# Nanobody design against an EthD domain-containing protein

The target is an EthD domain-containing protein from Actinomycetes.

Target sequence: MVKLVILLKRAPGMSLEEFAAYHRDHHAVLIDSVPETARYIRKSAFSYVADDSAPYDGIVEIWFESDADRVAFFSSESYQNVIRPDEKNFVDPDSVALMVTTERITIGA

Starting nanobody (numbered sequentially, like the target, rather than by an antibody scheme): EVQLVESGGGLVQAGESLRLSCAASGSIADMAAAGWYRQPPGKQREGVAAILKDGITTYAESVKGRFAISKANAKNTVYLQMNSLRPEDTAVYYCKVHLGGEAYWGQGTQVTVSS

Predicted structure:
């Protein structure tokens, strides 16, 4: 099990409310709808920050069975042609910090 | 609230075609996306095809070139044309529609492809 963590900020000119709504109503629907999501993604979560005091605006967490599955998802036609182009509508591309991790659940397993 | 009813499943031989229909109880003109999913015997549900509001379609690699998703807004129906069927396409097929900020699922229709 591999966990991808992404920290990001909203596109310039968006409010936090607009950013959250765009993700909820547009971007998350694209991700949920493409066939590769059900094939490769085991679990995902998007955290919206509570206010402007946070150093980032959103946190993405995606669980894959293997690193090969992570690579396969992001190399897919659906990601490249549908999901990635939509990121420009709500994410500042210069803000993205990406970490591939392994997760150890300490409480609540 | 929208109800989805799948139809068009059945038993067919390898190489044959089927057309699945997903009839919605209300308008789908403003849907954000619709898709077909399948659950093979003893396996997890997997994505098959999707059609987005703007008409862009995506397909799982295993069905690309054989299956085609479409919609008819006037009939509030999403379709899956399945050509050149193989035994490995045997599954319960489910329709999913994103509408009004919610996701709705049908109850599924069985497709069985014999060799």
């Amino acid at each position: 099990m591999v966990k991808l963590v992404i920290l990001l900020k909203r596109a310039p000119g968006m409010s936090l409310e607009e950013f959250a709504a765009y993700h909820r109503d547009h971007h998350a629907v694209l991700i949920d709808s493409v066939p590769e999501t059900a094939r490769y993604i085991r679990k995902s979560a998007f955290s919206y920050v509570a206010d402007d005091s946070a150093p980032y605006d959103g946190i993405v967490e995606i669980w894959f069975e293997s690193d090969a599955d992570r690579v396969a998802f992001f190399s897919s036609e659906s990601y490249q042609n549908v999901i990635r182009p939509d990121e420009k509508n709500f994410v500042d591309p210069d803000s993205v910090a990406l970490m591939v991790t392994t997760e150890r659940i300490t409480i609540g397993a | 609230e929208v109800q989805l009813v799948e139809s068009g499943g059945g038993l067919v031989q390898a190489g044959e075609s089927l057309r699945l229909s997903c009839a919605a109880s209300g308008s789908i003109a403003d849907m954000a996306a619709a898709g077909w999913y399948r659950q093979p015997p003893g396996k997890q549900r997997e994505g098959v095809a999707a059609i987005l509001k703007d008409g862009i379609t995506t397909y799982a690699e295993s069905v690309k070139g054989r299956f085609a998703i479409s919609k008819a807004n006037a009939k509030n129906t999403v379709y899956l044309q399945m050509n050149s069927l193989r035994p490995e396409d045997t599954a319960v097929y489910y329709c999913k529609v994103h509408l009004g900020g919610e996701a709705y699922w049908g109850q599924g229709t069985q497709v069985t492809v014999s060799s």

All structures and binding outcomes here come from computation, and none has been measured.

## CDR1 and CDR3 at target Val29, Asp32 and Ser33

The first variant carries A33R in CDR1, where the binder's Ala33 just grazes target Val29 and Ser33. The mutation is predicted to impair binding severely, so the starting design remains the running best. No reliable pose emerges, probably because a long, charged arginine cannot fit where a methyl group already reaches the target.

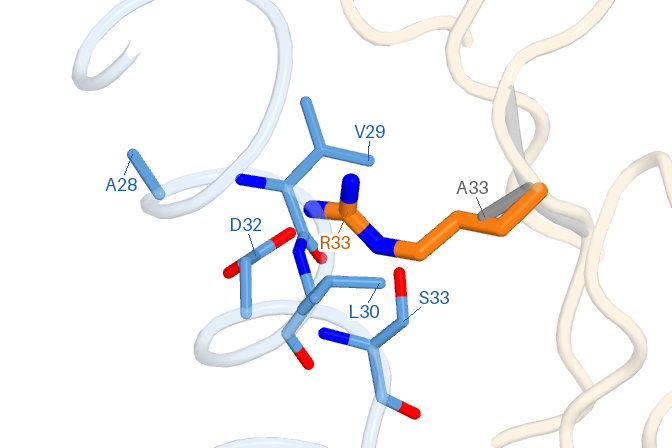
A33R laid onto the starting pose near target Val29, Asp32 and Ser33, with the old side chain in gray, the new one in orange and target residues in blue. Here and below, any dashes link polar atoms that lie close in one sampled model; the discussion ignores those that don't recur across predictions.

H98Q changes a CDR3 histidine that rests against target Val29 and Asp32 and hydrogen bonds to the latter. It is predicted to be very damaging and is dropped. The model cannot place this variant with confidence. Glutamine can also form hydrogen bonds, so the flat shape of the histidine ring and the position of its nitrogens may be what matters.

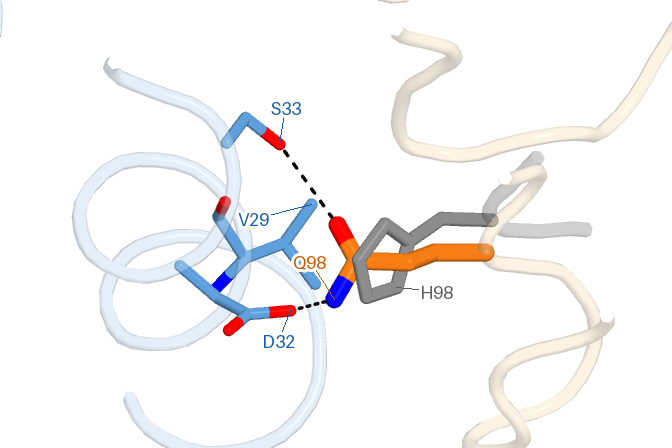
H98Q with target Val29, Asp32 and Ser33.

## CDR2 and the surface around target Leu30, Pro35 and Val82

In CDR2, Thr58 lightly brushes target Val34, Pro35, Ser78 and Val82, and T58W puts a large aromatic ring in its place. Binding is predicted to be impaired, and threonine stays. The pose becomes uncertain. Although these neighbors are mostly nonpolar, the space between them is likely too small for tryptophan.

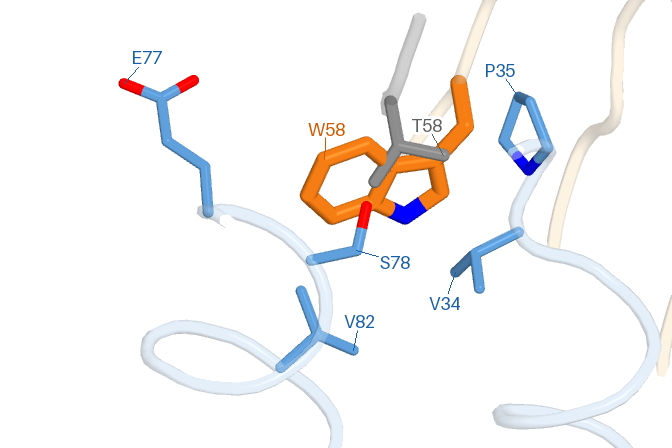
T58W among target Val34, Pro35, Glu77, Ser78 and Val82.

The binder's Leu52 lies against target Leu30, and L52D swaps it for an acid. The prediction is a large loss of binding, so the mutation is discarded. With no dependable pose, the likely explanation rests on chemistry: aspartate gives up a hydrophobic contact and must shed water to sit beside a leucine that cannot compensate its charge.

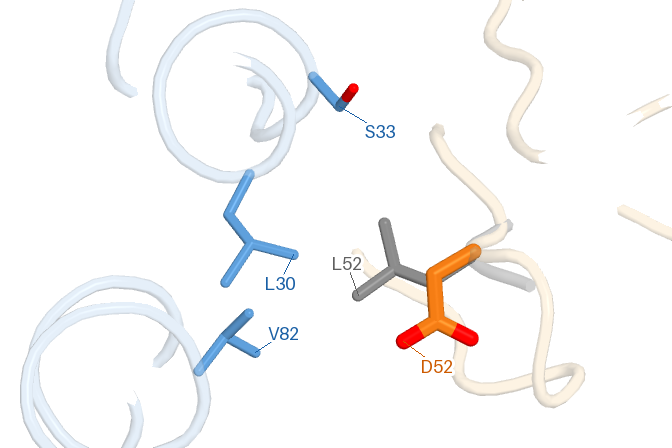
L52D laid onto the starting pose, with target Leu30, Ser33 and Val82.

Y59I replaces a CDR2 tyrosine that only skims target Pro35 and Glu36. This variant is predicted to bind less well than the running best and is set aside. Its placement on the target is unreliable, and the tyrosine's faint contacts do little to explain why.

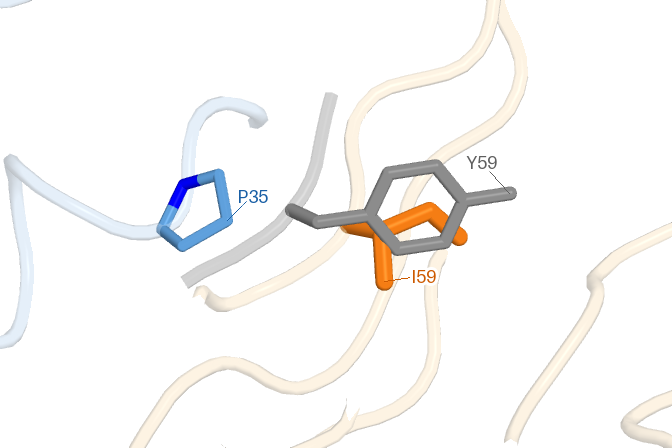
Y59I beside target Pro35.

Y59L tries leucine at the same site, again removing the tyrosine's light touch on target Pro35 and Glu36. It too is predicted to be damaging, and Tyr59 is retained. No clear binding mode appears. Since two differently branched aliphatic side chains fare alike, the aromatic ring or its hydroxyl may be needed, perhaps to support the nanobody's own structure.

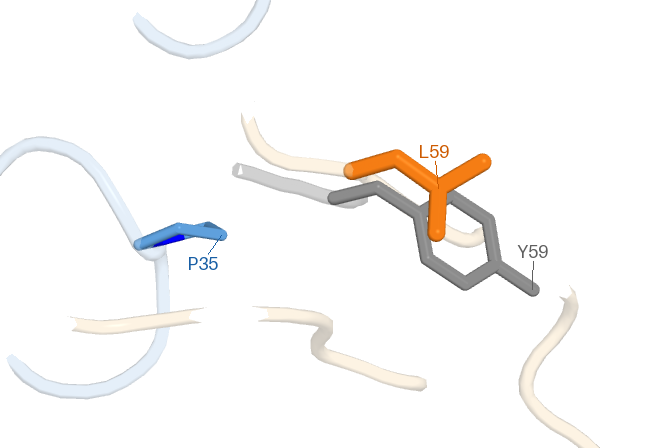
Y59L beside target Pro35.

The binder's Ile56 makes glancing contact with target Val82, and I56F enlarges it to phenylalanine. The mutation is predicted to impair binding and is not kept. The model no longer settles on a pose. A rigid ring may fit this edge poorly, though so slight an original contact leaves the cause open.

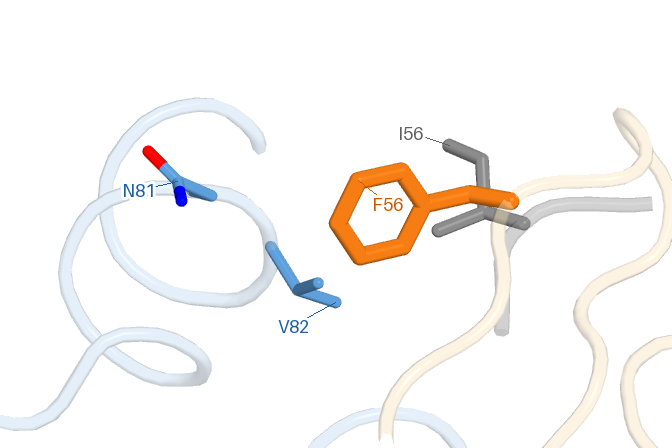
I56F near target Asn81 and Val82.

L52R puts a positive charge on the side chain that meets target Leu30. It is predicted to be highly damaging, which leaves the starting design as the running best. This variant also lacks a trustworthy pose. With both aspartate and arginine faring badly, the site seems to disfavor charge of either sign.

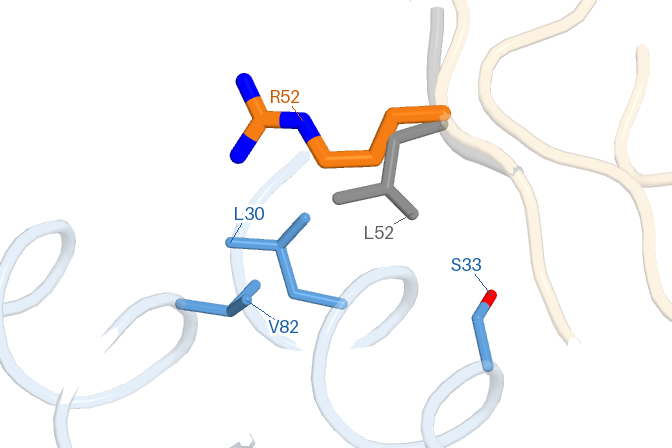
L52R laid onto the starting pose, with target Leu30, Ser33 and Val82.

Ala50, also in CDR2, sits against target Ser33, and A50T adds a methyl and a hydroxyl to it. Predicted binding declines, so alanine stays. The resulting complex is uncertain. Threonine could in principle hydrogen bond to a serine, but its branch probably crowds a spot where the two proteins are already close.

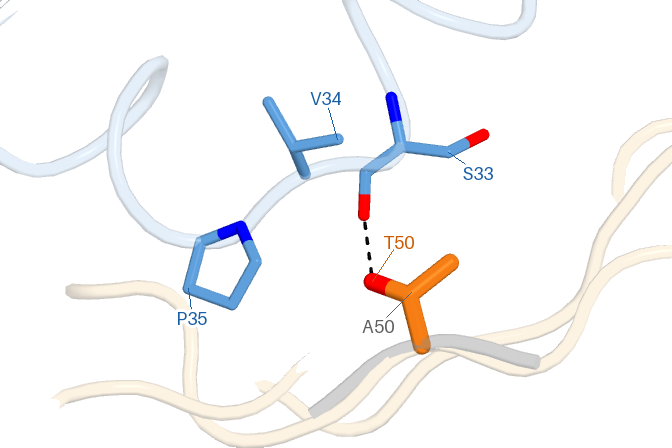
A50T with target Ser33, Val34 and Pro35.

## CDR3 and CDR1 along target Arg24 to Ser33

G101A gives a side chain to a CDR3 glycine that has no consistent contact with the target. The mutation is predicted to improve binding greatly, and this variant becomes the running best. Ala101 now leans on target Arg24, and over in CDR2, Leu52 gains a contact with target Val82. The methyl probably adds packing against the arginine while making the loop less flexible. The distant gain suggests that the whole nanobody seats a little more snugly.

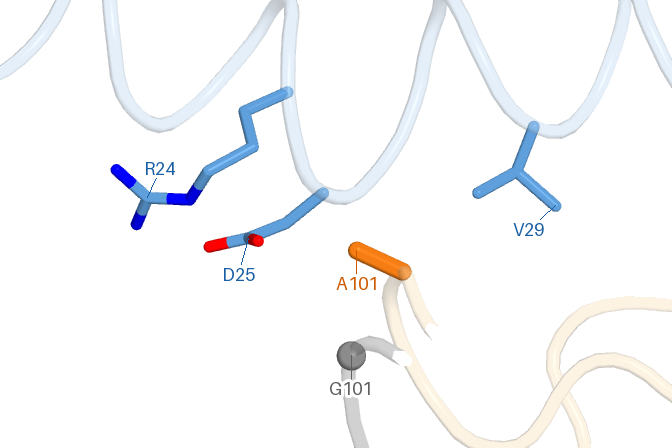
G101A with target Arg24, Asp25 and Val29.

With Ala101 in place, H98L replaces the histidine that contacts target Val29 and hydrogen bonds to target Asp32. It is predicted to impair binding sharply and is not carried forward. The pose cannot be assigned confidently. Leucine might suit the valine, but it has nothing to offer the aspartate. Taken with H98Q, this suggests that the site needs both the histidine's shape and its polarity.

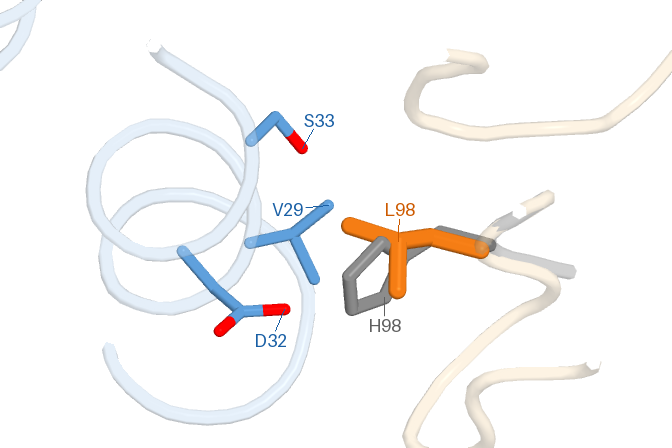
H98L laid onto the running best's pose, with target Val29, Asp32 and Ser33.

A33L puts a bulky, uncharged side chain where the binder's alanine barely reaches target Val29 and Ser33. The variant is predicted to bind far less well, and Ala33 is retained. Again there is no convincing pose. Leucine and arginine differ in chemistry but are both much larger than alanine, which points to a lack of room.

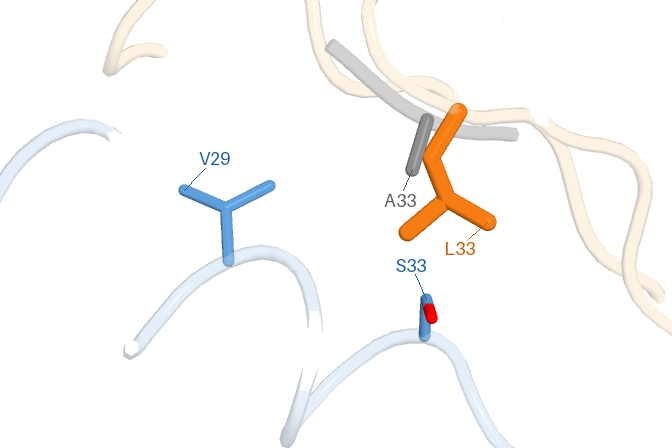
A33L with target Val29 and Ser33.

## CDR2 at target Leu30, Val34, Pro35 and Val82

In the running best, Leu52 touches both target Leu30 and Val82. L52P exchanges it for proline. This is predicted to be damaging, so leucine stays. Pro52 still meets target Leu30 but loses Val82. Its nonpolar ring probably preserves part of the hydrophobic contact while being too short to span both residues, and it may also constrain the CDR2 backbone.

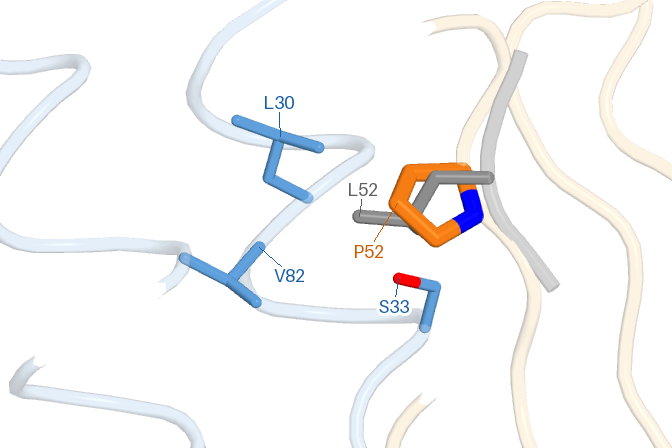
L52P with target Leu30, Ser33 and Val82.

L52R is now tried alongside Ala101, where the leucine it replaces bridges target Leu30 and Val82. Once more it is predicted to impair binding severely, and it is dropped. The variant has no well-defined pose. The gain in CDR3 apparently cannot offset placing a long, charged side chain on this nonpolar patch.

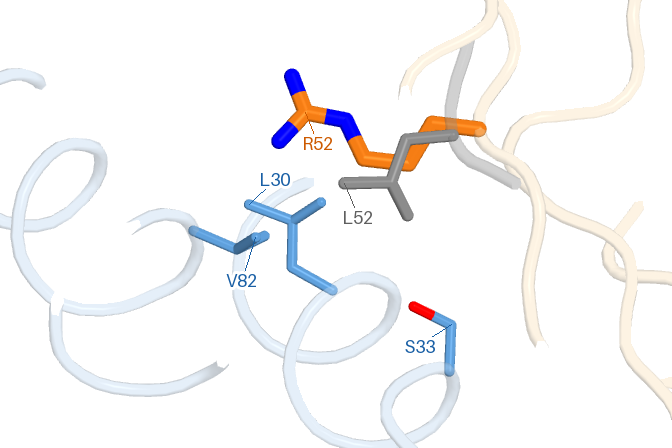
L52R with target Leu30, Ser33 and Val82.

T58V turns the hydroxyl of the binder's Thr58 into a methyl, at the site that loosely touches target Val34, Pro35, Ser78 and Val82. The mutation is predicted to be advantageous and joins G101A in the running best. Val58 makes firm contact with target Val34 and Pro35. Valine keeps threonine's size and branching, so it likely matches these nonpolar neighbors without the crowding suspected for tryptophan.

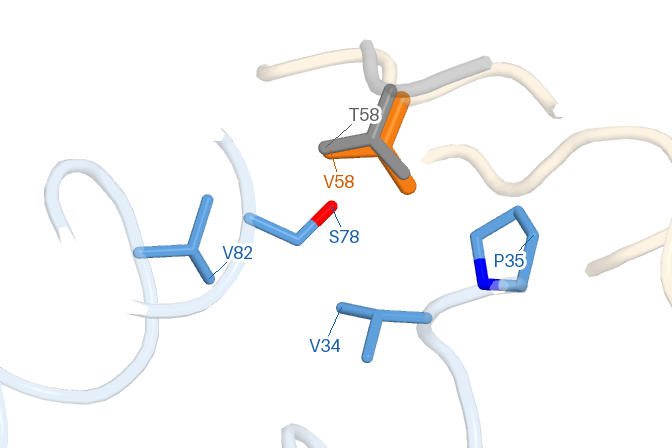
T58V among target Val34, Pro35, Ser78 and Val82.

## CDR1 positions 33 and 30

A33S adds a hydroxyl to the binder's Ala33, which lies just within reach of target Val29 and Ser33. It is predicted to be tolerated, with about the same binding, and the running best keeps alanine. The new serine hydrogen bonds to the target's Ser33. That bond may only repay the cost of taking the hydroxyl out of water. Serine is small, so the result also fits a size limit at this position.

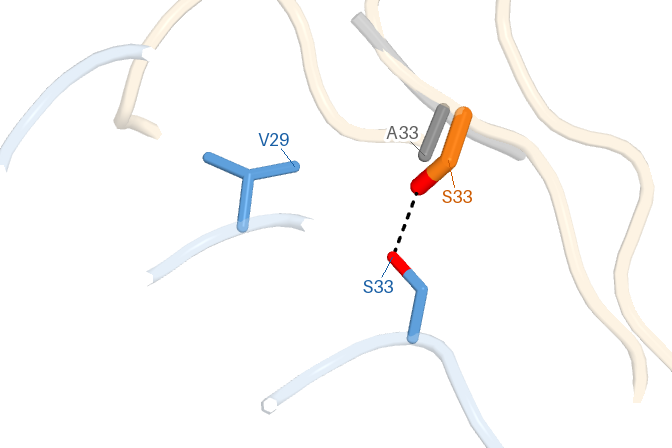
A33S with target Val29 and Ser33.

D30S removes the negative charge from the binder's Asp30, which makes no lasting contact with the target. Predicted binding is essentially unchanged, and the mutation is not adopted. Serine does not engage the target either, so this position probably faces solvent, where either polar residue can sit.

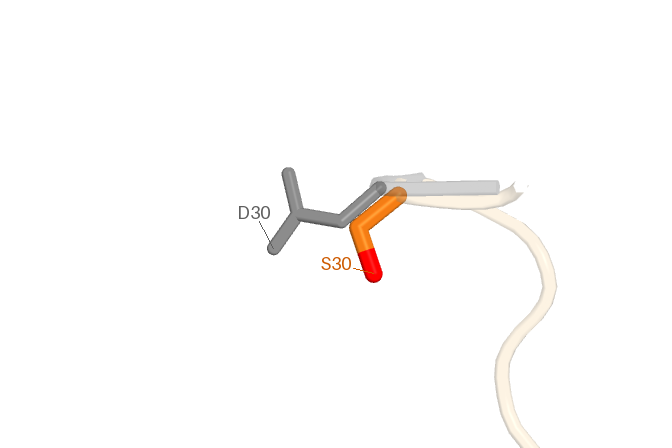
D30S, with no target residue close enough to be drawn.

## The resulting complex

The best design overall is T58V/G101A, which is predicted to bind far better than the starting nanobody and has a confidently modelled interface.

Its sequence: EVQLVESGGGLVQAGESLRLSCAASGSIADMAAAGWYRQPPGKQREGVAAILKDGITVYAESVKGRFAISKANAKNTVYLQMNSLRPEDTAVYYCKVHLGAEAYWGQGTQVTVSS

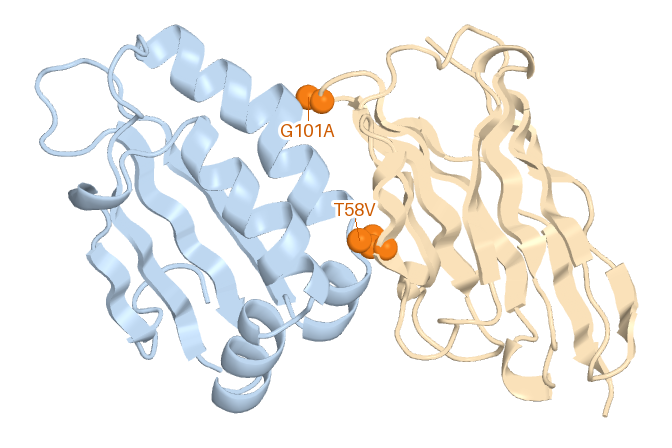
The whole final complex, with the target in pale blue, the binder in pale orange and the side chains that differ from the start as orange spheres.

## What this target wants from a binder

The predictions favor a binder that anchors on target Asp32 and covers the nearby nonpolar surface with closely fitting side chains. Target Asp32 forms a salt bridge with the binder's Lys96, a hydrogen bond with His98, and another through its backbone with framework Tyr37. His98 also rests on target Val29, and neither glutamine nor leucine is predicted to stand in for it. The binder's Ala32 on target Val29 and its Lys64 salt bridge to target Glu77 add to the modelled interface, although Ala32, Tyr37, Lys64 and Lys96 are untested by mutation.

In CDR2, the predictions favor leucine at position 52 to span target Leu30 and Val82, and a compact, nonpolar valine at 58 against target Val34 and Pro35. In CDR3, alanine at 101, against target Arg24, gives the largest predicted gain. Binder positions 33 and 50, both next to target Ser33, do best when small: alanine or serine at 33, and alanine at 50. Position 30 accepts aspartate or serine.

The changes to avoid, on these predictions, are charge or proline at binder position 52, bulk at 33, threonine at 50, large aromatic rings at 56 or 58, and aliphatic replacements for Tyr59. A faint contact does not imply spare room here, and the predicted gains each come from one well-placed methyl group.